Minibinder design against a bacterial transcriptional regulator

The target is a bacterial transcriptional regulator, possibly a single domain of the full protein.

Target sequence: MPQICYFYGITIYIQFLDHNPPHIHAVYQSFKAQYSISDAKLLRGKMPNKADQLICEWIKIRKSELTADWDLAKAGKPVYPVSPLE

Starting binder sequence: DEYLRLFRSAGPNAPILLVQGARQLLLEPEDDPNARRLRRAMRRFAREEGIDLSPLTSEEGIIAYYESLGLDASPRAMDANFQRAFERARRNQ

The predicted pose of the binder on its target:
Amino acid sequence: MPQICYFYGITIYIQFLDHNPPHIHAVYQSFKAQYSISDAKLLRGKMPNKADQLICEWIKIRKSELTADWDLAKAGKPVYPVSPLE
Amino acid sequence: DEYLRLFRSAGPNAPILLVQGARQLLLEPEDDPNARRLRRAMRRFAREEGIDLSPLTSEEGIIAYYESLGLDASPRAMDANFQRAFERARRNQ
């Protein structure tokens, strides 16, 4: 399962044949959550407030790259790393 | 079910796709609807093919199973093998 980014202890993944809406998975410590790419919001799971804020900020900045990676994953093609949050 | 069709289309690559499904399930909440669909499809396919899924419930079991296939179980190698298997299975649909 491809890791596409890492920042501030947060690891980001895209998974295969996952359902709409387009989303990413985030893991931080023992917390796991799914985030909407289009809305930059938590969809499912739990995340501490600071990590959640960082993830949402990052999604807003990288939306185009994340959307492209989602489409690649759906087509069975290699996904690309996305730049971390500064 | 899209997962079940994928597994059925994989031919000799089905074990690689099952491993990827197991890796995905380890990182998802147990009550996630997509995880439930994936788990159900894997169980159905394994029953059809006589495959024992019990090793695929932990990271250690996944690594051992992958190595038993004669394959490199590093995360990067598993991801590369998955991408090839997935693309091929999608073409067979």
């Amino acid at each position: 399962m491809p890791q596409i980014c890492y920042f501030y202890g947060i690891t980001i993944y895209i998974q295969f044949l996952d359902h709409n809406p387009p989303h990413i998975h985030a893991v931080y410590q023992s917390f796991k959550a799914q985030y909407s790419i289009s809305d930059a919001k938590l969809l499912r799971g739990k995340m501490p407030n600071k990590a959640d804020q960082l993830i949402c900020e990052w999604i807003k900045i990288r939306k185009s790259e994340l959307t492209a990676d989602w489409d690649l994953a759906k087509a069975g093609k290699p996904v690309y790393p996305v730049s971390p949050l500064e | 079910d899209e997962y079940l069709r994928l597994f059925r289309s994989a031919g000799p690559n089905a074990p690689i796709l099952l491993v990827q499904g197991a890796r995905q399930l380890l990182l998802e909440p147990e009550d996630d609807p997509n995880a439930r669909r994936l788990r159900r499809a894997m169980r159905r396919f394994a029953r059809e093919e006589g495959i024992d899924l019990s090793p695929l419930t932990s990271e250690e079991g996944i690594i051992a199973y992958y190595e038993s296939l004669g394959l490199d179980a590093s995360p990067r190698a598993m991801d590369a093998n998955f991408q090839r298997a997935f693309e091929r299975a999608r073409r067979n649909q």

All structures here are predicted, and every verdict on binding is computed from them rather than measured.

The first trial mutates binder Gln24 to Ser, Leu27 to Arg and Asn34 to Leu. Gln24 touches target Gln15 and hydrogen-bonds to the target's Phe16 backbone, Leu27 rests against target Met1 and Tyr13, and Asn34 hydrogen-bonds to target Asp18. In this variant, the predicted interaction is greatly weakened. No reliable complex emerges, so the mutations cannot be judged separately. The starting design remains the parent sequence, the best so far and the basis for the next trial.

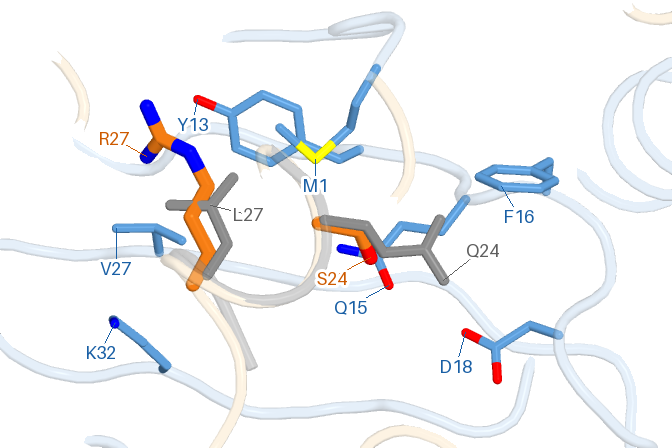
Gln24 to Ser and Leu27 to Arg are laid onto the earlier pose, with old side chains gray, new ones orange and target residues, including Met1, Tyr13, Gln15 and Phe16, blue. Dashes in these pictures mark polar contacts in a single prediction; the text counts only contacts that most of the models share.

Trial 2 changes Tyr3 to Trp in helix 1 and Pro29 to Leu in the loop after helix 2. Tyr3 contacts target Phe16 and Leu17 and hydrogen-bonds to their backbone, while Pro29 has no consistent partner. With these mutations, predicted binding goes up sharply, and both enter the parent sequence. Trp3 keeps the Leu17 contact without the hydrogen bonds, and Leu29 settles against target Lys32, Ala33, Gln34, Arg44 and Gly45. Covering this patch with a nonpolar side chain is a plausible source of the gain, though Trp3 may contribute.

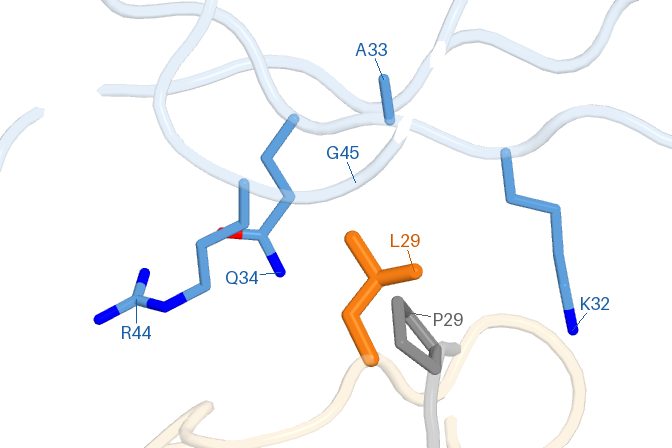
Pro29 to Leu is shown with target Lys32, Ala33, Gln34, Arg44 and Gly45.

Trial 3 changes Glu2 to Tyr and Leu26 to Lys. Glu2 hydrogen-bonds to target His19, and the Leu26 backbone to target Lys32. The variant's predicted binding falls far below the parent's. The complex cannot be modelled with confidence. Losing the histidine's partner or placing a positive charge near the target's lysine could each be responsible.

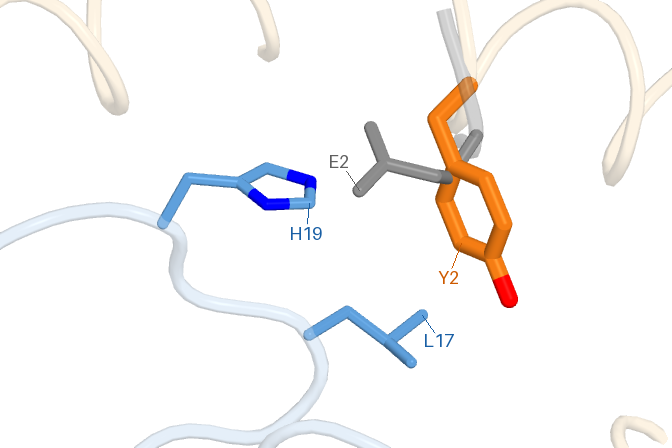
Glu2 to Tyr is shown with target Leu17 and His19.

Trial 4 changes Trp3 to Tyr, Asn34 to Glu and Gln83 to Val. Trp3 touches target Leu17, Asn34 in helix 3 meets target Asp18 and His19, and Gln83 in helix 5 meets target Phe16 and Pro78. The resulting binder is expected to bind much less avidly. Tyr3 hydrogen-bonds to the target's Leu17 backbone, Glu34 bonds to target His19 and Val83 extends its contact to target Gly76 and Lys77. However, binder Arg37 loses His19, which suggests that the longer glutamate displaces a useful neighbor.

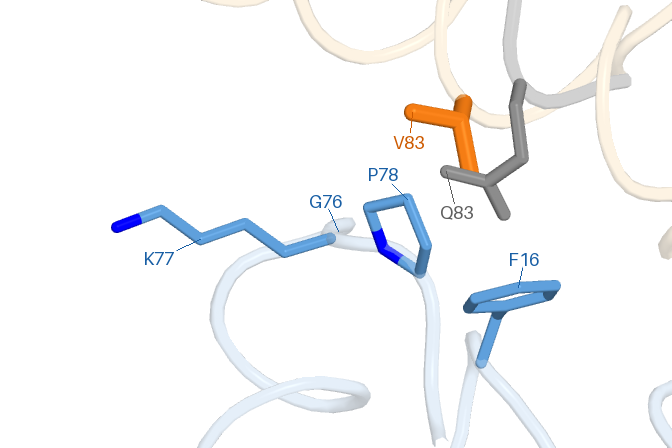
Gln83 to Val is shown with target Phe16, Gly76, Lys77 and Pro78.

Trial 5 changes Pro33 to Trp and Asp79 to Phe. Pro33 grazes target Arg44, while Asp79 touches target Met1 and Pro2 and hydrogen-bonds to the Met1 backbone. The modelled interaction is much weakened. Trp33 turns to target His19, and Phe79 to target Phe16 and Pro78. These aromatic contacts apparently fail to repay the loss of the Met1 bond or of a proline that may shape the start of helix 3.

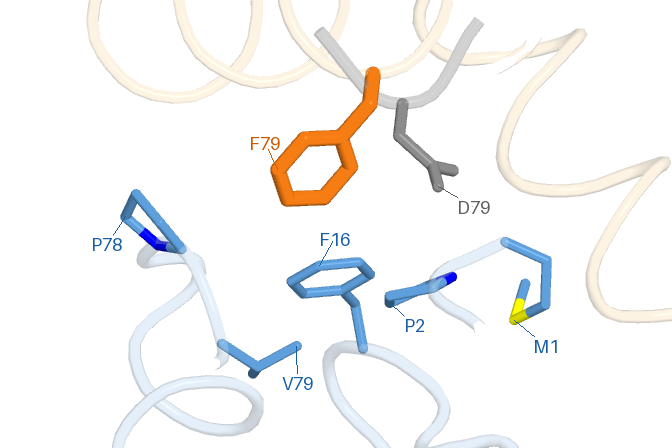
Asp79 to Phe is shown with target Met1, Pro2, Phe16 and Pro78.

Trial 6 changes Glu28 to Ser, Ile63 to Met and Arg88 to Glu. Glu28, in the loop, brushes target Lys32, and the other two make no lasting target contact. Predicted binding goes up, and all three join the parent sequence. Ser28 hydrogen-bonds to target Gln15, and binder Asp31 gains a salt bridge to target Arg44. Met63 and Glu88 stay off the interface, so the small, neutral serine is the most direct explanation, although indirect effects remain possible.

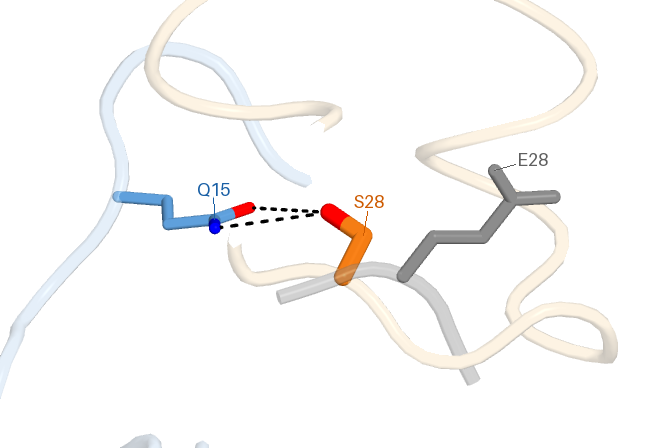
Glu28 to Ser is shown with target Gln15.

Trial 7 changes Leu29 to Tyr and Gln83 to Tyr. Leu29 covers target Lys32, Ala33, Arg44 and Gly45, and Gln83 touches target Pro78. The variant's predicted binding parallels the parent's, and neither mutation is kept. Tyr29 retains most of the patch and hydrogen-bonds to the target's Lys32 backbone, while Tyr83 adds target Phe16 and Lys77. Both sites seem to have room for a ring, but weaker engagement of target Arg44 by binder Asp31 may offset any benefit.

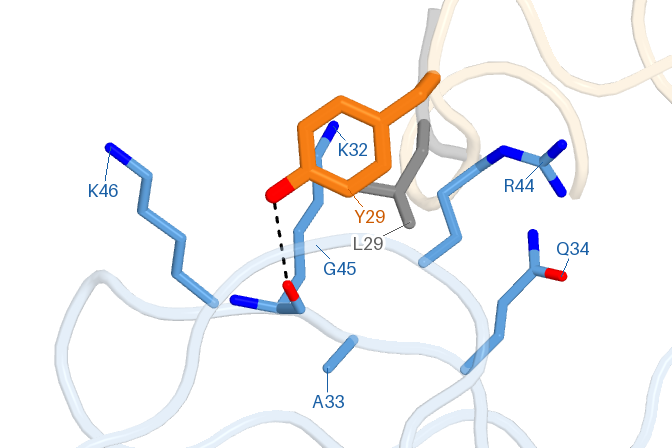
Leu29 to Tyr is shown with target Lys32, Ala33, Gln34, Arg44 and Gly45.

Trial 8 changes Pro33 to Gln and Arg37 to Tyr. Pro33 lies against target Arg44, and Arg37 hydrogen-bonds to target His19. With this pair, the model suggests the binder may well bind far less avidly. Gln33 finds no regular partner, and Tyr37 touches His19 without bonding to it. Binder Glu2 and Ser28 also lose their bonds to target His19 and Gln15, so the disturbance seems to spread across the polar network.

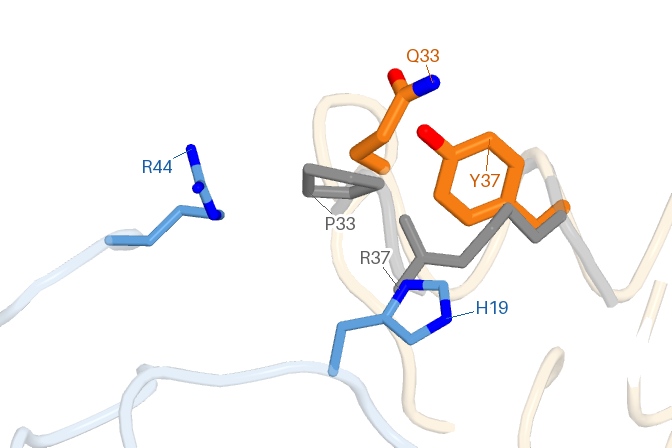
Arg37 to Tyr and Pro33 to Gln are shown with target His19 and Arg44.

Trial 9 changes Glu2 to Tyr and Phe82 to Ala. Glu2 hydrogen-bonds to target His19, and Phe82 sits against target Phe16. The predicted interaction is greatly weakened. Tyr2 merely leans on His19, and Ala82 no longer reaches Phe16. Tyr2 has now featured in two poor variants, but the lost cover over the target's phenylalanine could matter as much.

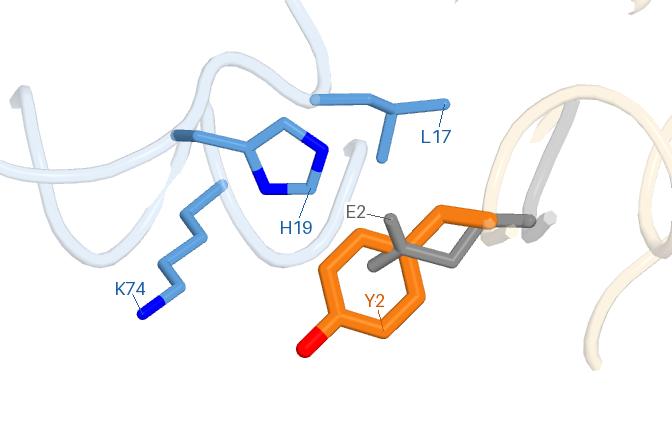
Glu2 to Tyr is shown with target Leu17, His19 and Lys74.

Trial 10 changes Trp3 to Tyr, Arg23 to Pro and Gln83 to Asn. The original residues touch target Leu17, Met1 and Pro78, respectively. Computed binding drops steeply, and no dependable pose is found. Proline cannot donate a backbone hydrogen bond and may distort helix 2, which carries binder Gln24 and Leu27, though the other mutations are not cleared.

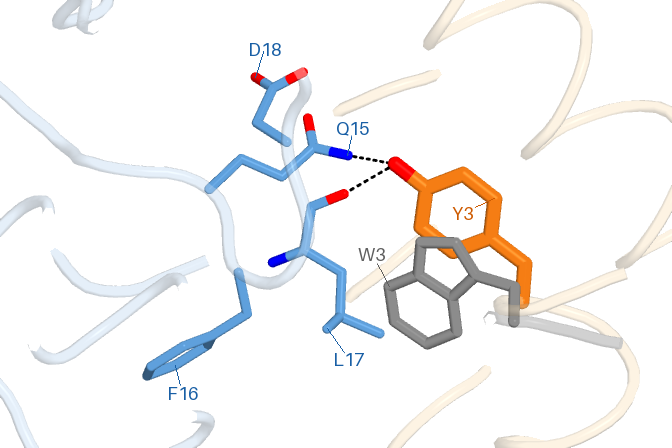
Trp3 to Tyr is shown with target Gln15, Phe16, Leu17 and Asp18.

Trial 11 changes Leu29 to Lys and Asp79 to Ser. Leu29 occupies the patch around target Lys32 and Arg44, and Asp79 hydrogen-bonds to the target's Met1 backbone. Predicted binding roughly matches the parent's, and the parent sequence stands. The binder adopts a different pose, however, with Lys29 off the interface and Ser79 bonded to target Gln3. The tie therefore does not show that lysine suits the original, positively charged patch.

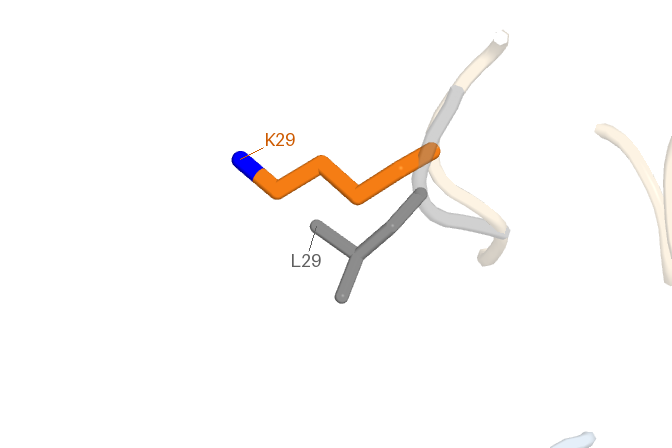
Leu29 to Lys is shown with the old binder laid onto the new pose and no target residue close enough to draw.

Trial 12 changes Leu27 to Asn, Asn34 to Tyr and Phe86 to Tyr. Leu27 touches target Met1 and Tyr13, Asn34 touches target Asp18 and bonds to the His19 backbone, and Phe86 meets target Leu17, Ala75 and Gly76. This binder is predicted to bind much less avidly. Tyr86 keeps the same partners, but Asn27 loses Tyr13, and Tyr34 bonds to the Leu17 backbone instead. Binder Glu2 and Ser28 lose hydrogen bonds too. Reduced nonpolar contact at 27 and crowding at 34 are both plausible causes.

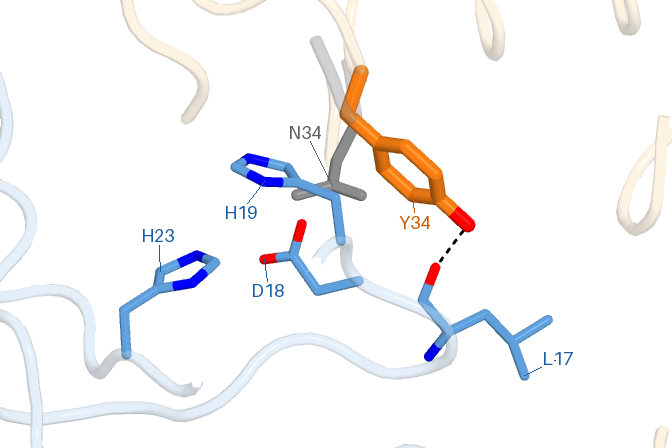
Asn34 to Tyr is shown with target Leu17, Asp18, His19 and His23.

Trial 13 changes Trp3 to Tyr, Leu29 to Asp and Gln83 to Asn. These positions contact target Leu17, the Lys32 and Arg44 patch, and Pro78, respectively. The computed interaction is far weaker. Tyr3 regains backbone bonds to target Phe16 and Leu17, and Asn83 keeps Pro78, but Asp29 only skims its patch. Despite the positive charges there, the original pose seems to need nonpolar bulk more than an opposite charge.

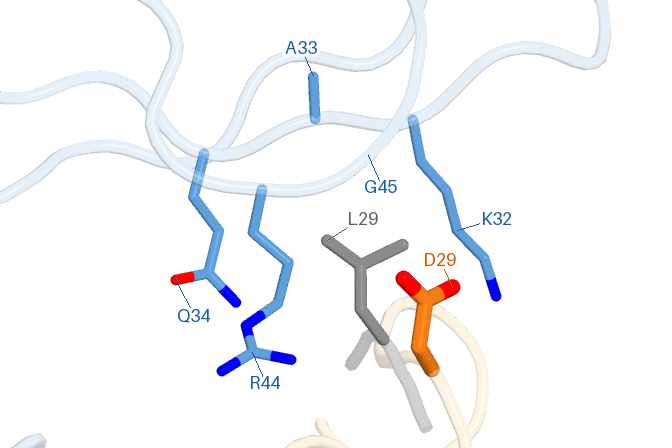
Leu29 to Asp is shown with target Lys32, Ala33, Gln34, Arg44 and Gly45.

Trial 14 changes Arg23 to Lys and Leu29 to Ile. Arg23 lies along target Met1, and Leu29 covers target Lys32, Ala33, Arg44 and Gly45. Predicted binding goes down, though not drastically. Lys23 hardly reaches Met1. Ile29 keeps the patch and adds target Gln34, but binder Ser28 loses its bond to target Gln15. Isoleucine's branch near the backbone may shift the loop, or the reduced Met1 contact may be the cost.

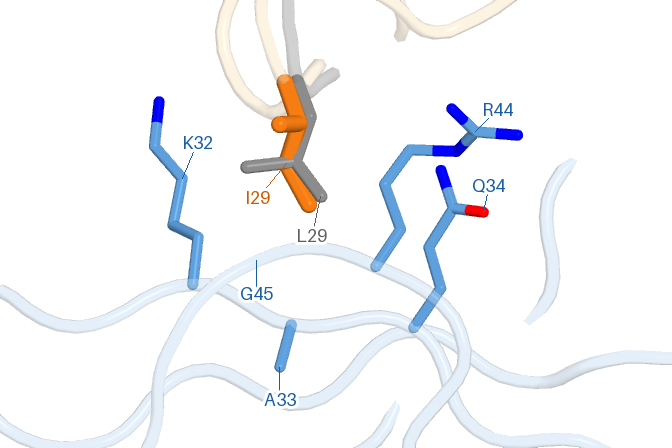
Leu29 to Ile is shown with target Lys32, Ala33, Gln34, Arg44 and Gly45.

Trial 15 changes Trp3 to Tyr and Ser28 to Glu. Trp3 touches target Leu17, and Ser28 hydrogen-bonds to target Gln15. The variant's modelled binding badly underperforms the parent's. Both contacts survive, but Glu28 brings negative charge close to target Asp18, and binder Glu2 and Gln24 lose hydrogen bonds. Repulsion may contribute, although Glu28 was also present in the improved design of trial 2. Tyr3 is suspect too, since each return to it has accompanied a large predicted loss.

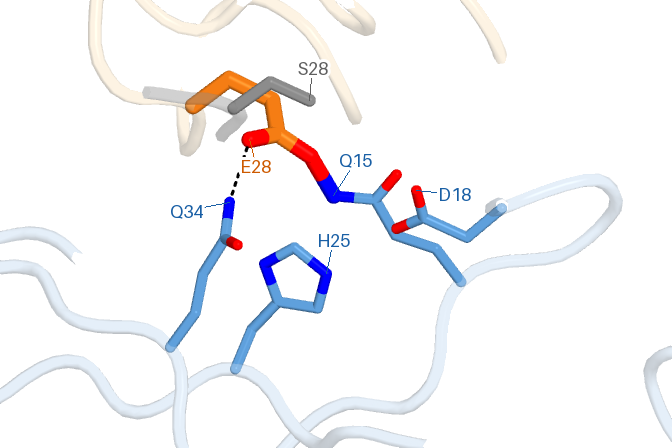
Ser28 to Glu is shown with target Gln15, Asp18, His25 and Gln34.

Trial 16 changes Leu27 to Phe and Asp31 to Glu. Leu27 contacts target Met1 and Tyr13, and Asp31 holds target Arg44 through a salt bridge and a backbone hydrogen bond. The binder is expected to bind about as avidly as before, and the parent sequence is unchanged. Phe27 keeps only Met1, and Glu31 just brushes target Arg44 and Gly45. The contacts do not explain the tie, but the salt bridge appears dispensable.

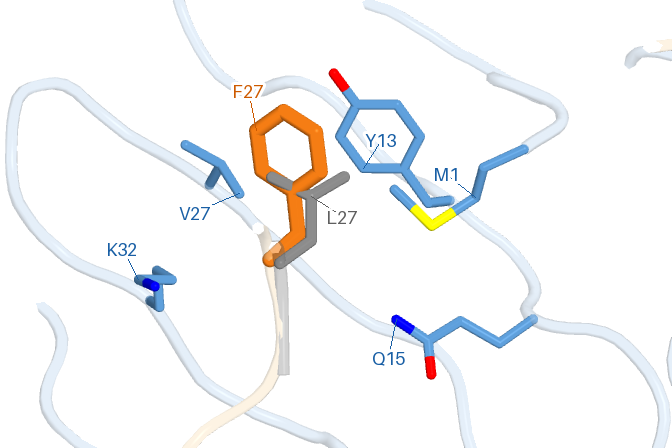
Leu27 to Phe is shown with target Met1, Tyr13, Gln15 and Lys32.

Trial 17 changes Asn34 to Asp and Phe86 to Leu. Asn34 touches target Asp18 and bonds to the His19 backbone, while Phe86 meets target Leu17, Ala75 and Gly76. The predicted interaction is preserved, and neither mutation is adopted. Leu86 retains only Gly76, and binder Glu2 loses its His19 bond. Asp34 keeps the backbone bond and adds another to His19, perhaps offsetting repulsion from Asp18. Its asparagine-like size may be why it fits where leucine, glutamate and tyrosine accompanied losses.

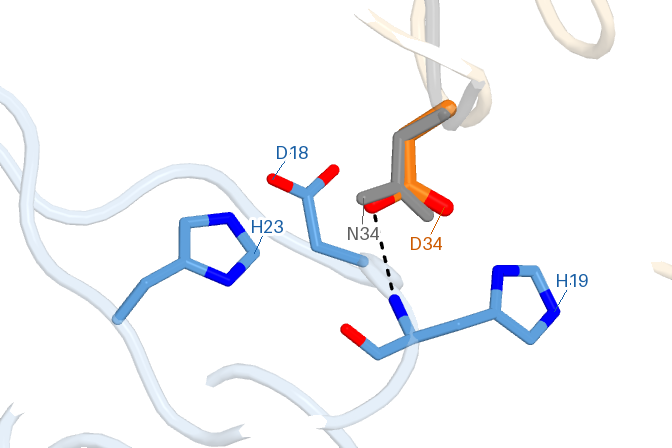
Asn34 to Asp is shown with target Asp18, His19 and His23.

Trial 18 changes Phe82 to Arg and Arg90 to Gln, both in helix 5. Phe82 rests on target Phe16, and Arg90 has only slight contact with target Ala75. Predicted binding goes up, and both mutations enter the parent sequence. Arg82 still contacts Phe16, as binder Gln20 and Phe86 now do, and Gln90 hydrogen-bonds to the Ala75 backbone. Arginine's long side chain can lie against an aromatic ring, and better enclosure of Phe16 may outweigh the bonds lost by binder Leu26 and Asp79. Neither mutation can be credited alone.

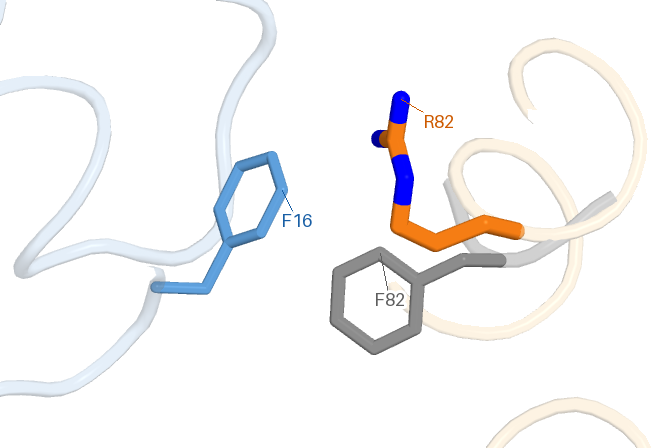
Phe82 to Arg is shown with target Phe16.

Trial 19 changes Gln24 to Val and Gln90 to Arg. Gln24 touches target Met1 and hydrogen-bonds to target Gln15 and the Phe16 backbone, while Gln90 bonds to the target's Ala75 backbone. Computed binding falls far short of the parent's. Arg90 keeps the Ala75 bond, whereas Val24 touches Met1 and Gln15 but forms no hydrogen bonds to the target. That points to position 24, where serine also accompanied a large loss, and suggests that glutamine's reach and amide both matter.

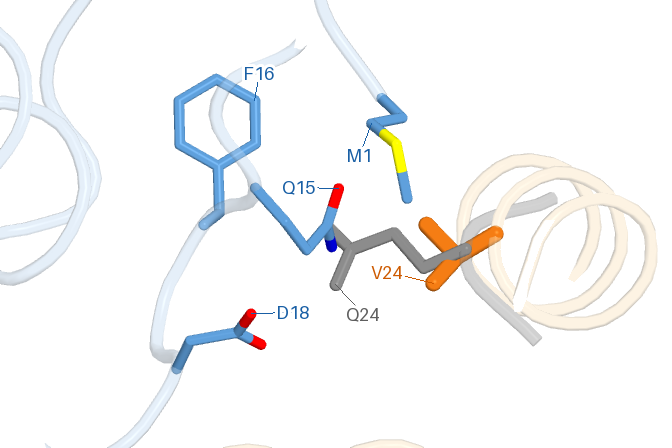
Gln24 to Val is shown with target Met1, Gln15, Phe16 and Asp18.

The best design overall comes from trial 18. It carries Tyr3 to Trp, Glu28 to Ser, Pro29 to Leu, Ile63 to Met, Phe82 to Arg, Arg88 to Glu and Arg90 to Gln. Its modelled interface is confident, and its predicted binding is far better than that of the starting design.

Final binder sequence: DEWLRLFRSAGPNAPILLVQGARQLLLSLEDDPNARRLRRAMRRFAREEGIDLSPLTSEEGIMAYYESLGLDASPRAMDANRQRAFEEAQRNQ

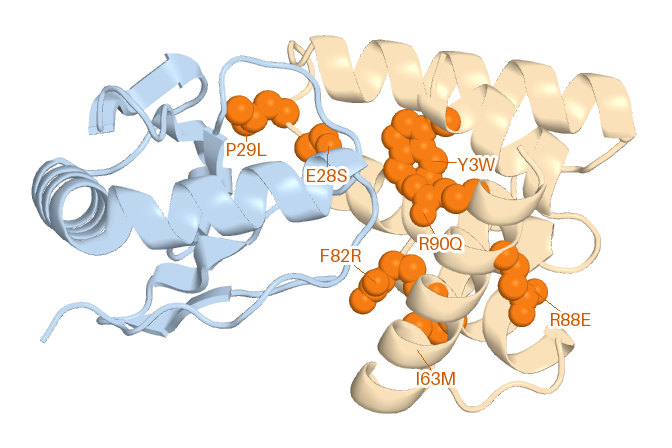
The final complex is shown with the target pale blue, the binder pale orange and side chains that differ from the start as orange spheres.

The predictions favor a binder that surrounds the target's loop from Gln15 to His19, though every preference is inferred from mutations made in combination. Target Phe16 and Leu17 call for substantial side chains, supplied by binder Trp3, Gln20, Arg82 and Phe86. The loop's polar groups suit hydrogen-bonding partners of the proper length: binder Gln24 and Ser28 near target Gln15 and Phe16, and binder Glu2, Asn34 and Arg37 around target His19. Beside this, the models favor a nonpolar residue at binder position 27 against target Met1, and leucine at 29 on the patch around target Lys32 and Arg44. Binder Pro33 is worth keeping next to that arginine, and binder Gln90 suits the target's Ala75 backbone.

The predictions disfavor variants that shorten Gln24, enlarge Asn34, replace Pro33, put proline in helix 2, place an acid at 28 or 29, or use tyrosine at 2, 3 or 37. They leave more latitude at binder positions 31, 83 and 86, where glutamate, tyrosine and leucine, respectively, appear in variants with little change in expected binding.